User: The target is the DUF2958 domain-containing protein from Brucella anthropi.

Target sequence: MLLTPQQRLKLAENNRNCEADHPPVVKLFVPNTKAMWLLKDMLPDGDMCFGLCDLGLGEPELGYVSLKELEQLLIFNLWRVERDDSFQTDLPLSKWTAAARIAGSIIDPE

Starting nanobody, numbered sequentially along the chain: QVQLQESGGGLVQAGGSLRLSCAASGTDIRYYRMGWYRQAPGKEREFVATINREGSTNYADSVKGRFTISRDNAKNTVYLQMNSLKPEDTAVYYCAVERRGLPGGDYWGQGTQVTVSS

Backbone model:
């Protein structure tokens, strides 16, 4: 499972007030690539998450992504999406997004 | 499986109108940007119109004022209203869903033929 039970609960809780600028709850990535997702909230279906998506192509963007599809993703027939268990932030998603747009990739906004 | 099915093409006289539909299955279009593209024989596929998930639209210069893209998220369908058709609009028209949160997330329909006679 890509998400812990605690992360799922937090993502769902954030969706109850989805207009608020919550910090991202979880960072997902593909090893040996620049692909990364910072997820803020999750729809009631338990699958569609909203967050900052960076496919490593220079265009990080806010959008929706399916957890089921991320779980099925296989890059170069070798690499799967993994969770960064050390990721924690109190910075709102908007700060992450602004820094990413300037840099062309997701970076820690400082 | 994501599938897009275009319909509503056909033969029409210049000056006429057609409405194309694109029904999606296997994905919920409300989360994504949708687009129409076209390809005439012997030419490269070209952009016609897009509509983002919030409803903002963009058009190729050659169709501005004549074509209108719209979406009905409840029916999981996108439309292209084509008015004041010209022979140069003759092409196969393709619907696309752009799912930018995933590598290889974009899908295309099989296309519907539009033929405008003079």
């Amino acid at each position: 499972m890509l998400l812990t039970p605690q992360q799922r609960l937090k993502l769902a809780e954030n969706n109850r007030n989805c207009e608020a600028d919550h910090p991202p709850v979880v960072k997902l990535f593909v090893p040996n690539t620049k692909a990364m997702w910072l997820l803020k909230d999750m729809l009631p279906d338990g699958d569609m998450c909203f967050g900052l998506c960076d496919l490593g192509l220079g265009e990080p963007e806010l959008g929706y992504v399916s957890l089921k599809e991320l779980e099925q993703l296989l890059i170069f027939n070798l690499w799967r999406v993994e969770r960064d268990d050390s990721f924690q932030t109190d910075l709102p998603l908007s700060k992450w997004t602004a820094a990413a747009r300037i840099a062309g990739s997701i970076i820690d906004p400082e | 499986q994501v599938q897009l099915q275009e319909s509503g093409g056909g033969l029409v006289q210049a000056g006429g109108s057609l409405r194309l539909s694109c029904a999606a299955s296997g994905t919920d279009i409300r989360y994504y940007r949708m687009g129409w593209y076209r390809q005439a024989p012997g030419k490269e596929r070209e952009f016609v119109a897009t509509i983002n998930r919030e409803g903002s639209t963009n058009y190729a210069d050659s169709v501005k004022g004549r074509f209108t893209i719209s979406r009905d998220n409840a029916k999981n369908t996108v439309y292209l209203q084509m008015n004041s058709l010209k022979p140069e609009d003759t092409a196969v028209y393709y619907c696309a869903v752009e799912r930018r949160g995933l590598p290889g997330g974009d899908y295309w329909g099989q296309g519907t033929q539009v033929t405008v006679s003079s």

Every structure and verdict here comes from computed predictions of the interface, with no affinity measured.

What happens when the binder's CDR3 takes the replacement Gly101 to Ala?

Reply: The mutant is level with the starting design by the score, so Gly101 stays. Both residues make a backbone hydrogen bond to the target's Trp37. The added methyl group touches target Cys53 and Val65, but the binder's Leu102 loses contact with target Val65 and Leu70, so gain and loss may cancel.

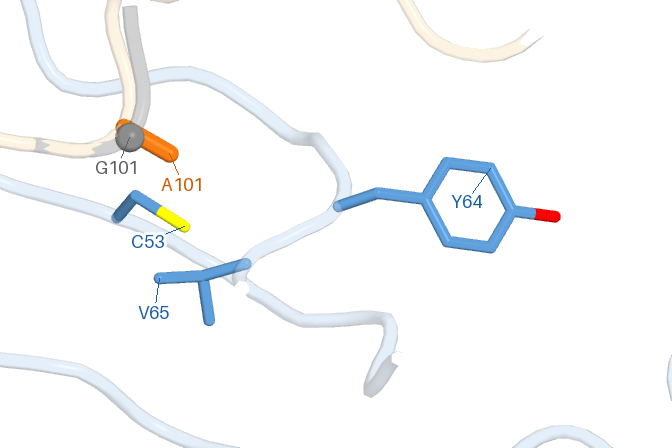
Gly101 to Ala near Cys53, Tyr64 and Val65, with the old side chain gray, the new one orange and target residues blue. Here and below, any dashes link polar atoms that lie close in one sampled model; the description keeps to bonds found in a majority of the models.

User: And Gly101 to Pro?

Reply: By the score, this is far inferior. Glycine's hydrogen bond to target Trp37 gives way to a complex that cannot be reliably placed. Proline restricts the backbone and may prevent the loop from taking the shape it needs.

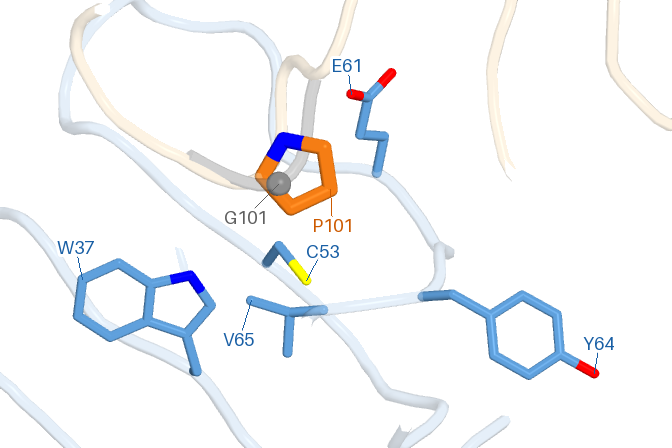
Gly101 to Pro, with target Trp37, Cys53, Glu61, Tyr64 and Val65.

User: How about Asn58 to Lys, in the binder's CDR2?

Reply: It is inferior by the score. Asn58 has no consistent contact with the target, yet the lysine mutant's docking is uncertain. The contacts do not explain this.

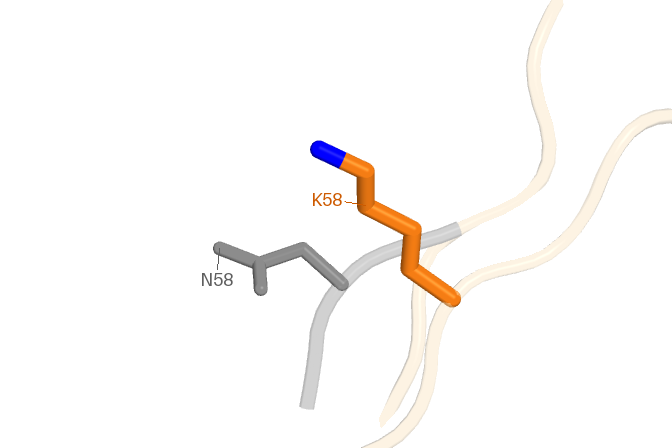
Asn58 to Lys, with no target residue near enough to draw.

User: What does Pro103 to Ser do in CDR3?

Reply: The score rates it far inferior. The binder's proline rests against a hydrophobic patch of target Leu55, Leu73 and Ile75, while the serine mutant has no dependable placement. A small polar residue probably covers that patch poorly and loosens the loop.

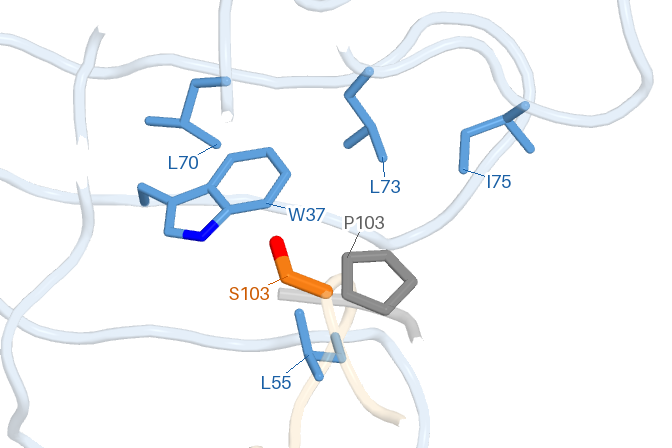
Pro103 to Ser, overlaid on the earlier design's pose, with target Trp37, Leu55, Leu70, Leu73 and Ile75.

User: What about its neighbour, Leu102 to Phe?

Reply: This mutant is far inferior by the score. Leucine lies against target Val65 and the helical residues Glu69 and Leu70. With phenylalanine, the model settles on no clear arrangement, perhaps because the broad, rigid ring does not fit there.

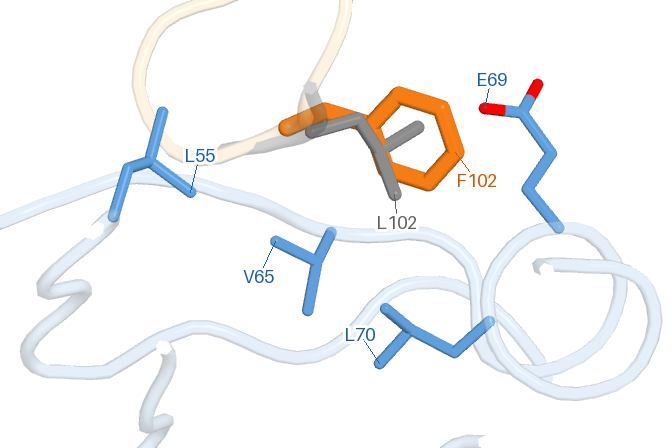
Leu102 to Phe, with target Leu55, Val65, Glu69 and Leu70.

User: How does Pro103 to Ile fare?

Reply: It comes out far inferior by the score. In place of proline's packing on target Leu55, Leu73 and Ile75, there is no trustworthy docking. Isoleucine is hydrophobic too, which suggests that proline's shape or backbone constraint matters.

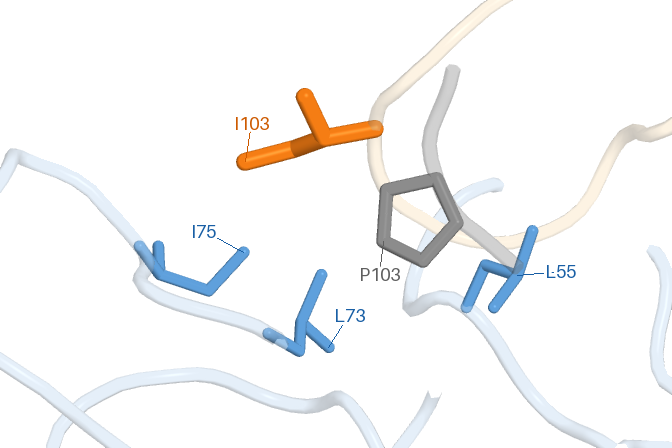
Pro103 to Ile, overlaid on the earlier design's pose, with target Leu55, Leu73 and Ile75.

User: In the binder's CDR1, what comes of Tyr31 to Phe?

Reply: The mutant is superior by the score and becomes the running best. Both rings sit against target Leu43, Met48 and Tyr64. As the partners are unchanged, the gain may come from removing a polar hydroxyl from largely nonpolar surroundings.

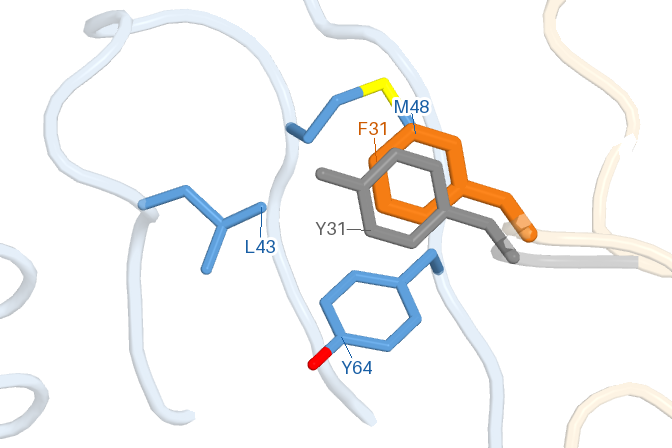
Tyr31 to Phe, with target Leu43, Met48 and Tyr64.

User: With Phe31 in place, what about Tyr32 to Asp?

Reply: By the score, it is far inferior to the running best. The binder's Tyr32 only grazes target Met48 and Tyr64, but with aspartate the complex becomes uncertain. The ring may support its own loop, and a negative charge may be unwelcome near target Glu69.

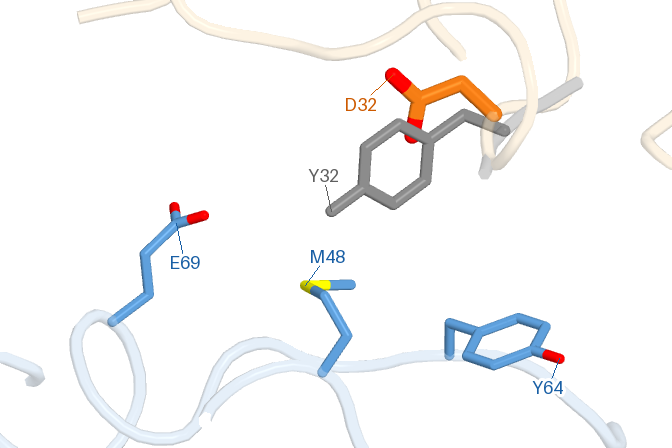
Tyr32 to Asp, overlaid on the earlier design's pose, with target Met48, Tyr64 and Glu69.

User: And Pro103 to Lys?

Reply: That is far inferior by the score. Proline meets target Leu55, Leu73 and Ile75, whereas the lysine mutant cannot be positioned with confidence. A flexible, charged chain seems a poor substitute for a compact ring on this greasy patch.

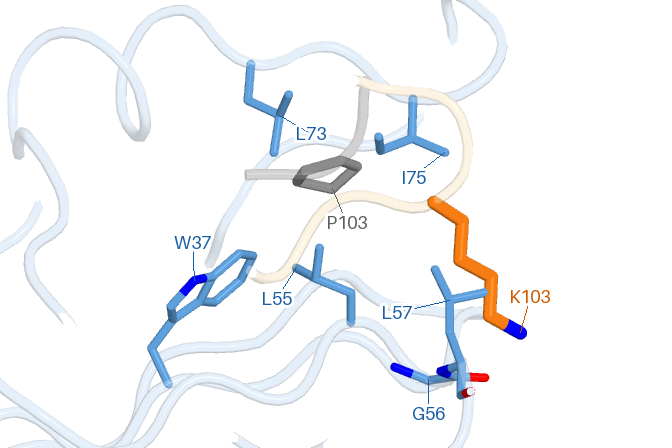
Pro103 to Lys, overlaid on the earlier design's pose, with target Trp37, Leu55, Gly56, Leu57, Leu73 and Ile75.

User: What is the effect of Arg53 to Leu, in CDR2?

Reply: The score shows essentially no difference, and the running best keeps arginine. Each side chain leans on the target's Tyr64, so the positive charge appears dispensable.

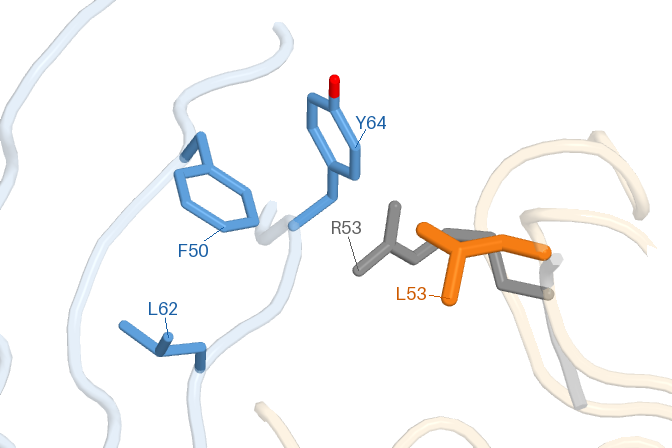
Arg53 to Leu, with target Phe50, Leu62 and Tyr64.

User: And Arg53 to Tyr?

Reply: This one is superior by the score, so Tyr53 joins Phe31 in the running best. Tyrosine keeps arginine's contact with target Tyr64 and also reaches target Phe50. A flat ring plausibly suits these two aromatic neighbours.

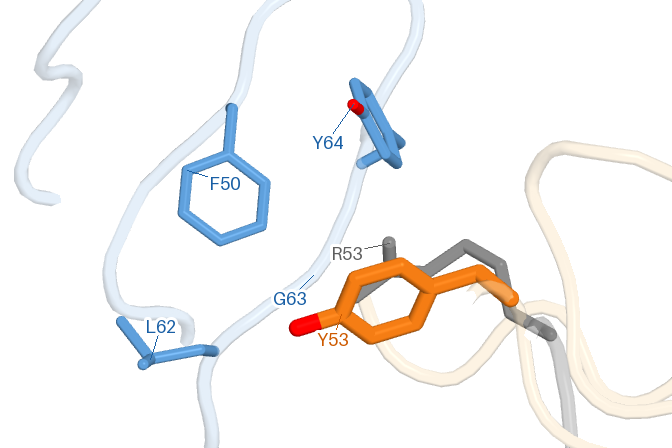
Arg53 to Tyr, with target Phe50, Leu62, Gly63 and Tyr64.

User: How does Tyr32 to Asn compare with that design?

Reply: It is inferior by the score. Tyrosine brushes target Met48, Tyr64 and Glu69, while asparagine holds no lasting contact. A salt bridge that the running best makes from binder Arg33 to target Glu61 also disappears. Since neutral asparagine loses ground as aspartate does, the missing ring may be the shared problem.

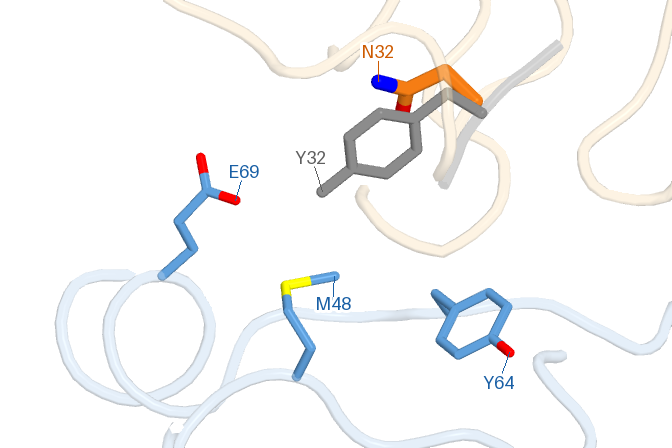
Tyr32 to Asn, with target Met48, Tyr64 and Glu69.

User: What does Pro103 to Ile do now that Phe31 and Tyr53 are present?

Reply: The score again finds it inferior, though by less. This time isoleucine reaches the same target residues as proline: Leu55, Leu73 and Ile75. Touching them is apparently not enough, consistent with proline also shaping the loop.

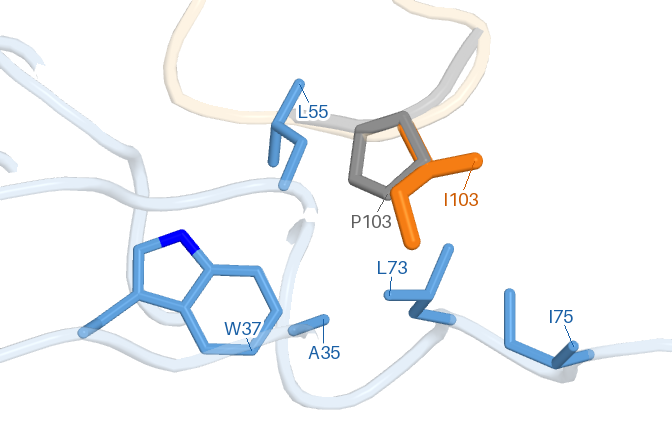
Pro103 to Ile, with target Ala35, Trp37, Leu55, Leu73 and Ile75.

User: What about Tyr53 to Gln?

Reply: By the score, the mutant is far inferior. Tyrosine's packing on target Phe50 and Tyr64 vanishes, glutamine finds no stable partner, and binder Arg33 loses its bridge to target Glu61. The polar amide probably cannot replace the ring's broad surface.

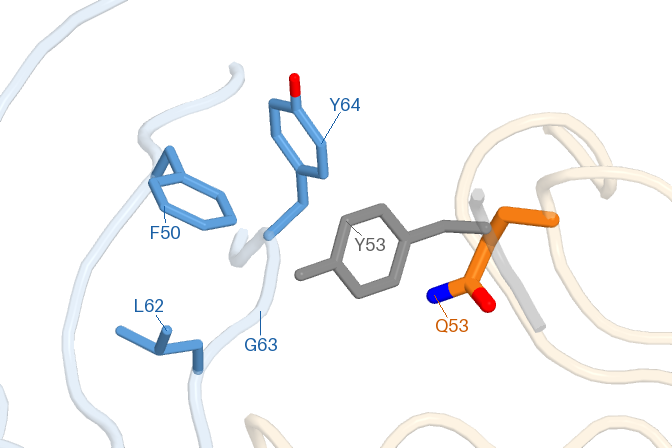
Tyr53 to Gln, with target Phe50, Leu62, Gly63 and Tyr64.

User: Back in CDR3, how does Gly101 to Phe turn out?

Reply: It is inferior by the score. The backbone hydrogen bond to target Trp37 survives, and the ring adds contacts with target Cys53 and the stretch from Glu61 to Val65. Binder Tyr53 also gains target Leu62 and Gly63, but the salt bridge from Arg33 to target Glu61 breaks. The extra bulk may shift the interface at a cost that the added contacts cannot repay.

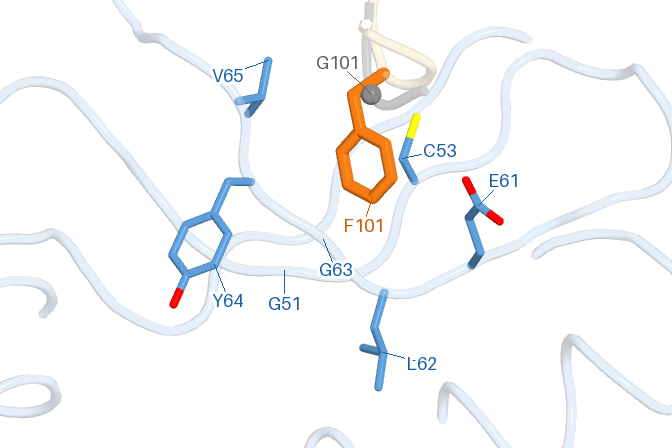
Gly101 to Phe, with target Gly51, Cys53, Glu61, Leu62, Gly63, Tyr64 and Val65.

User: And Pro103 to Met?

Reply: The score places it far inferior to the running best. Of proline's partners on the target, methionine keeps Ile75 but loses Leu55 and Leu73, touching Ala35 instead. The long, flexible chain seems to stray from the patch that proline covers.

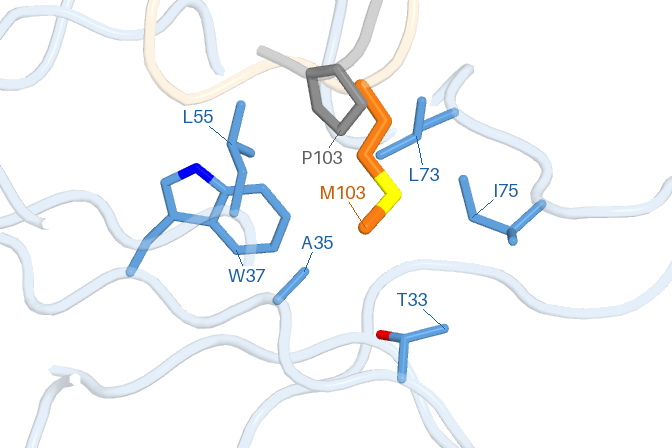
Pro103 to Met, with target Thr33, Ala35, Trp37, Leu55, Leu73 and Ile75.

User: What follows from Glu54 to Asp, in the binder's CDR2?

Reply: The mutant is superior by the score, and Asp54 is carried into the running best. Neither acidic residue touches the target consistently, so direct contacts do not account for the gain. The shorter side chain might influence the loop that holds Tyr53, but that is conjecture.

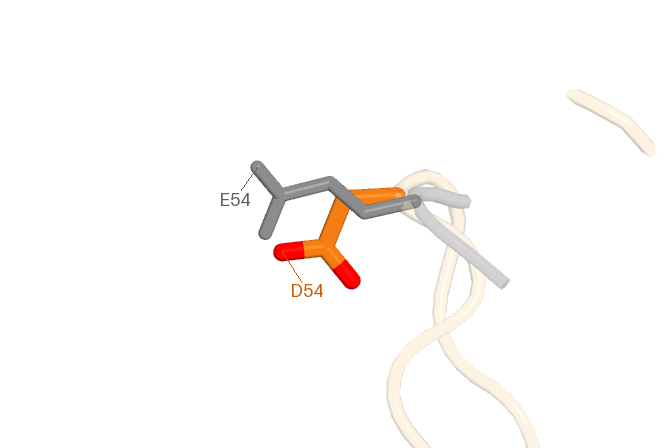
Glu54 to Asp, with no target residue near enough to draw.

User: With Asp54 beside it, how does Tyr53 to Ile do?

Reply: It proves far inferior by the score. In the running best, tyrosine spans target Phe50, Leu62, Gly63 and Tyr64, whereas isoleucine only skims Tyr64. Binder Leu102 gains contact with target Val65, but Arg33 loses its bridge to target Glu61. Given that leucine merely matches arginine here, the site seems to reward an aromatic ring more than hydrophobicity alone.

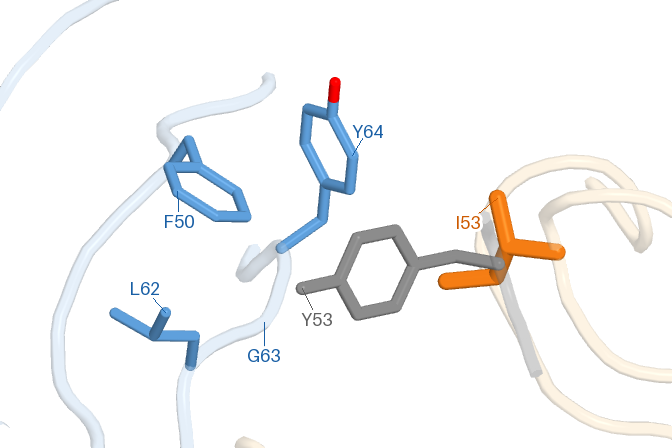
Tyr53 to Ile, with target Phe50, Leu62, Gly63 and Tyr64.

User: And Arg33 to Tyr, in CDR1?

Reply: By the score, this is inferior. Arginine forms a salt bridge with target Glu61, which tyrosine hardly reaches. Binder Tyr53 gains a hydrogen bond to the backbone of target Leu62, but binder Arg100 loses a salt bridge with target Glu59. This acidic stretch appears to prefer positive partners.

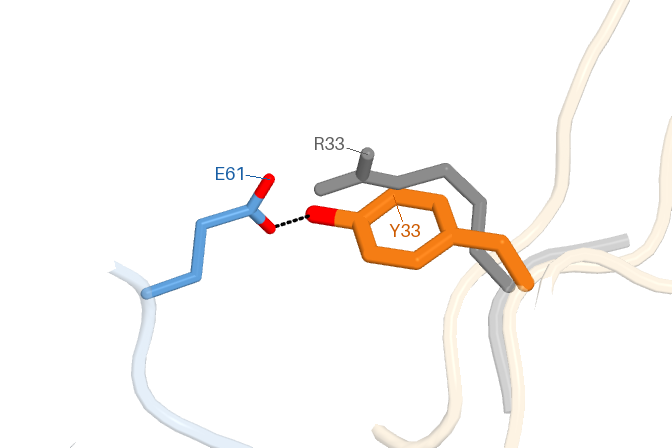
Arg33 to Tyr, with target Glu61.

User: Which design is best overall?

Reply: The one combining Tyr31 to Phe, Arg53 to Tyr and Glu54 to Asp. It is far superior to the starting design by the score, and its interface is predicted with confidence.

Its sequence: QVQLQESGGGLVQAGGSLRLSCAASGTDIRFYRMGWYRQAPGKEREFVATINYDGSTNYADSVKGRFTISRDNAKNTVYLQMNSLKPEDTAVYYCAVERRGLPGGDYWGQGTQVTVSS

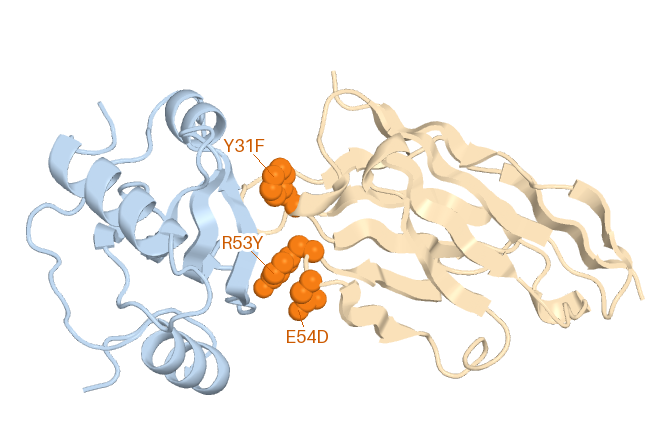
The whole final complex, with the target pale blue, the binder pale orange and the side chains that differ from the start as orange spheres.

User: What does this target want from a binder?

Reply: The predictions favor aromatic rings around the target's Tyr64: binder Phe31, which also meets Leu43 and Met48, and binder Tyr53, which also covers Phe50, Leu62 and Gly63. They favor positive charge facing the target's glutamates, with binder Arg33 at Glu61, Arg100 at Glu59 and Glu61, and Arg99 at Glu69, although only Arg33 is tested by replacement.

In CDR3, they favor glycine or alanine at 101, hydrogen bonding through the backbone to target Trp37; leucine at 102, against target Glu69; and proline at 103, against target Trp37, Leu55, Leu73 and Ile75. Binder Tyr32, Asp54 and Asn58 are also preferred, despite little or no direct contact.

The choices to avoid, by these predictions, are proline at 101, phenylalanine at 101 or 102, and serine, isoleucine, lysine or methionine at 103. The same goes for small polar residues at 32, tyrosine at 33, glutamine or isoleucine at 53, and lysine at 58.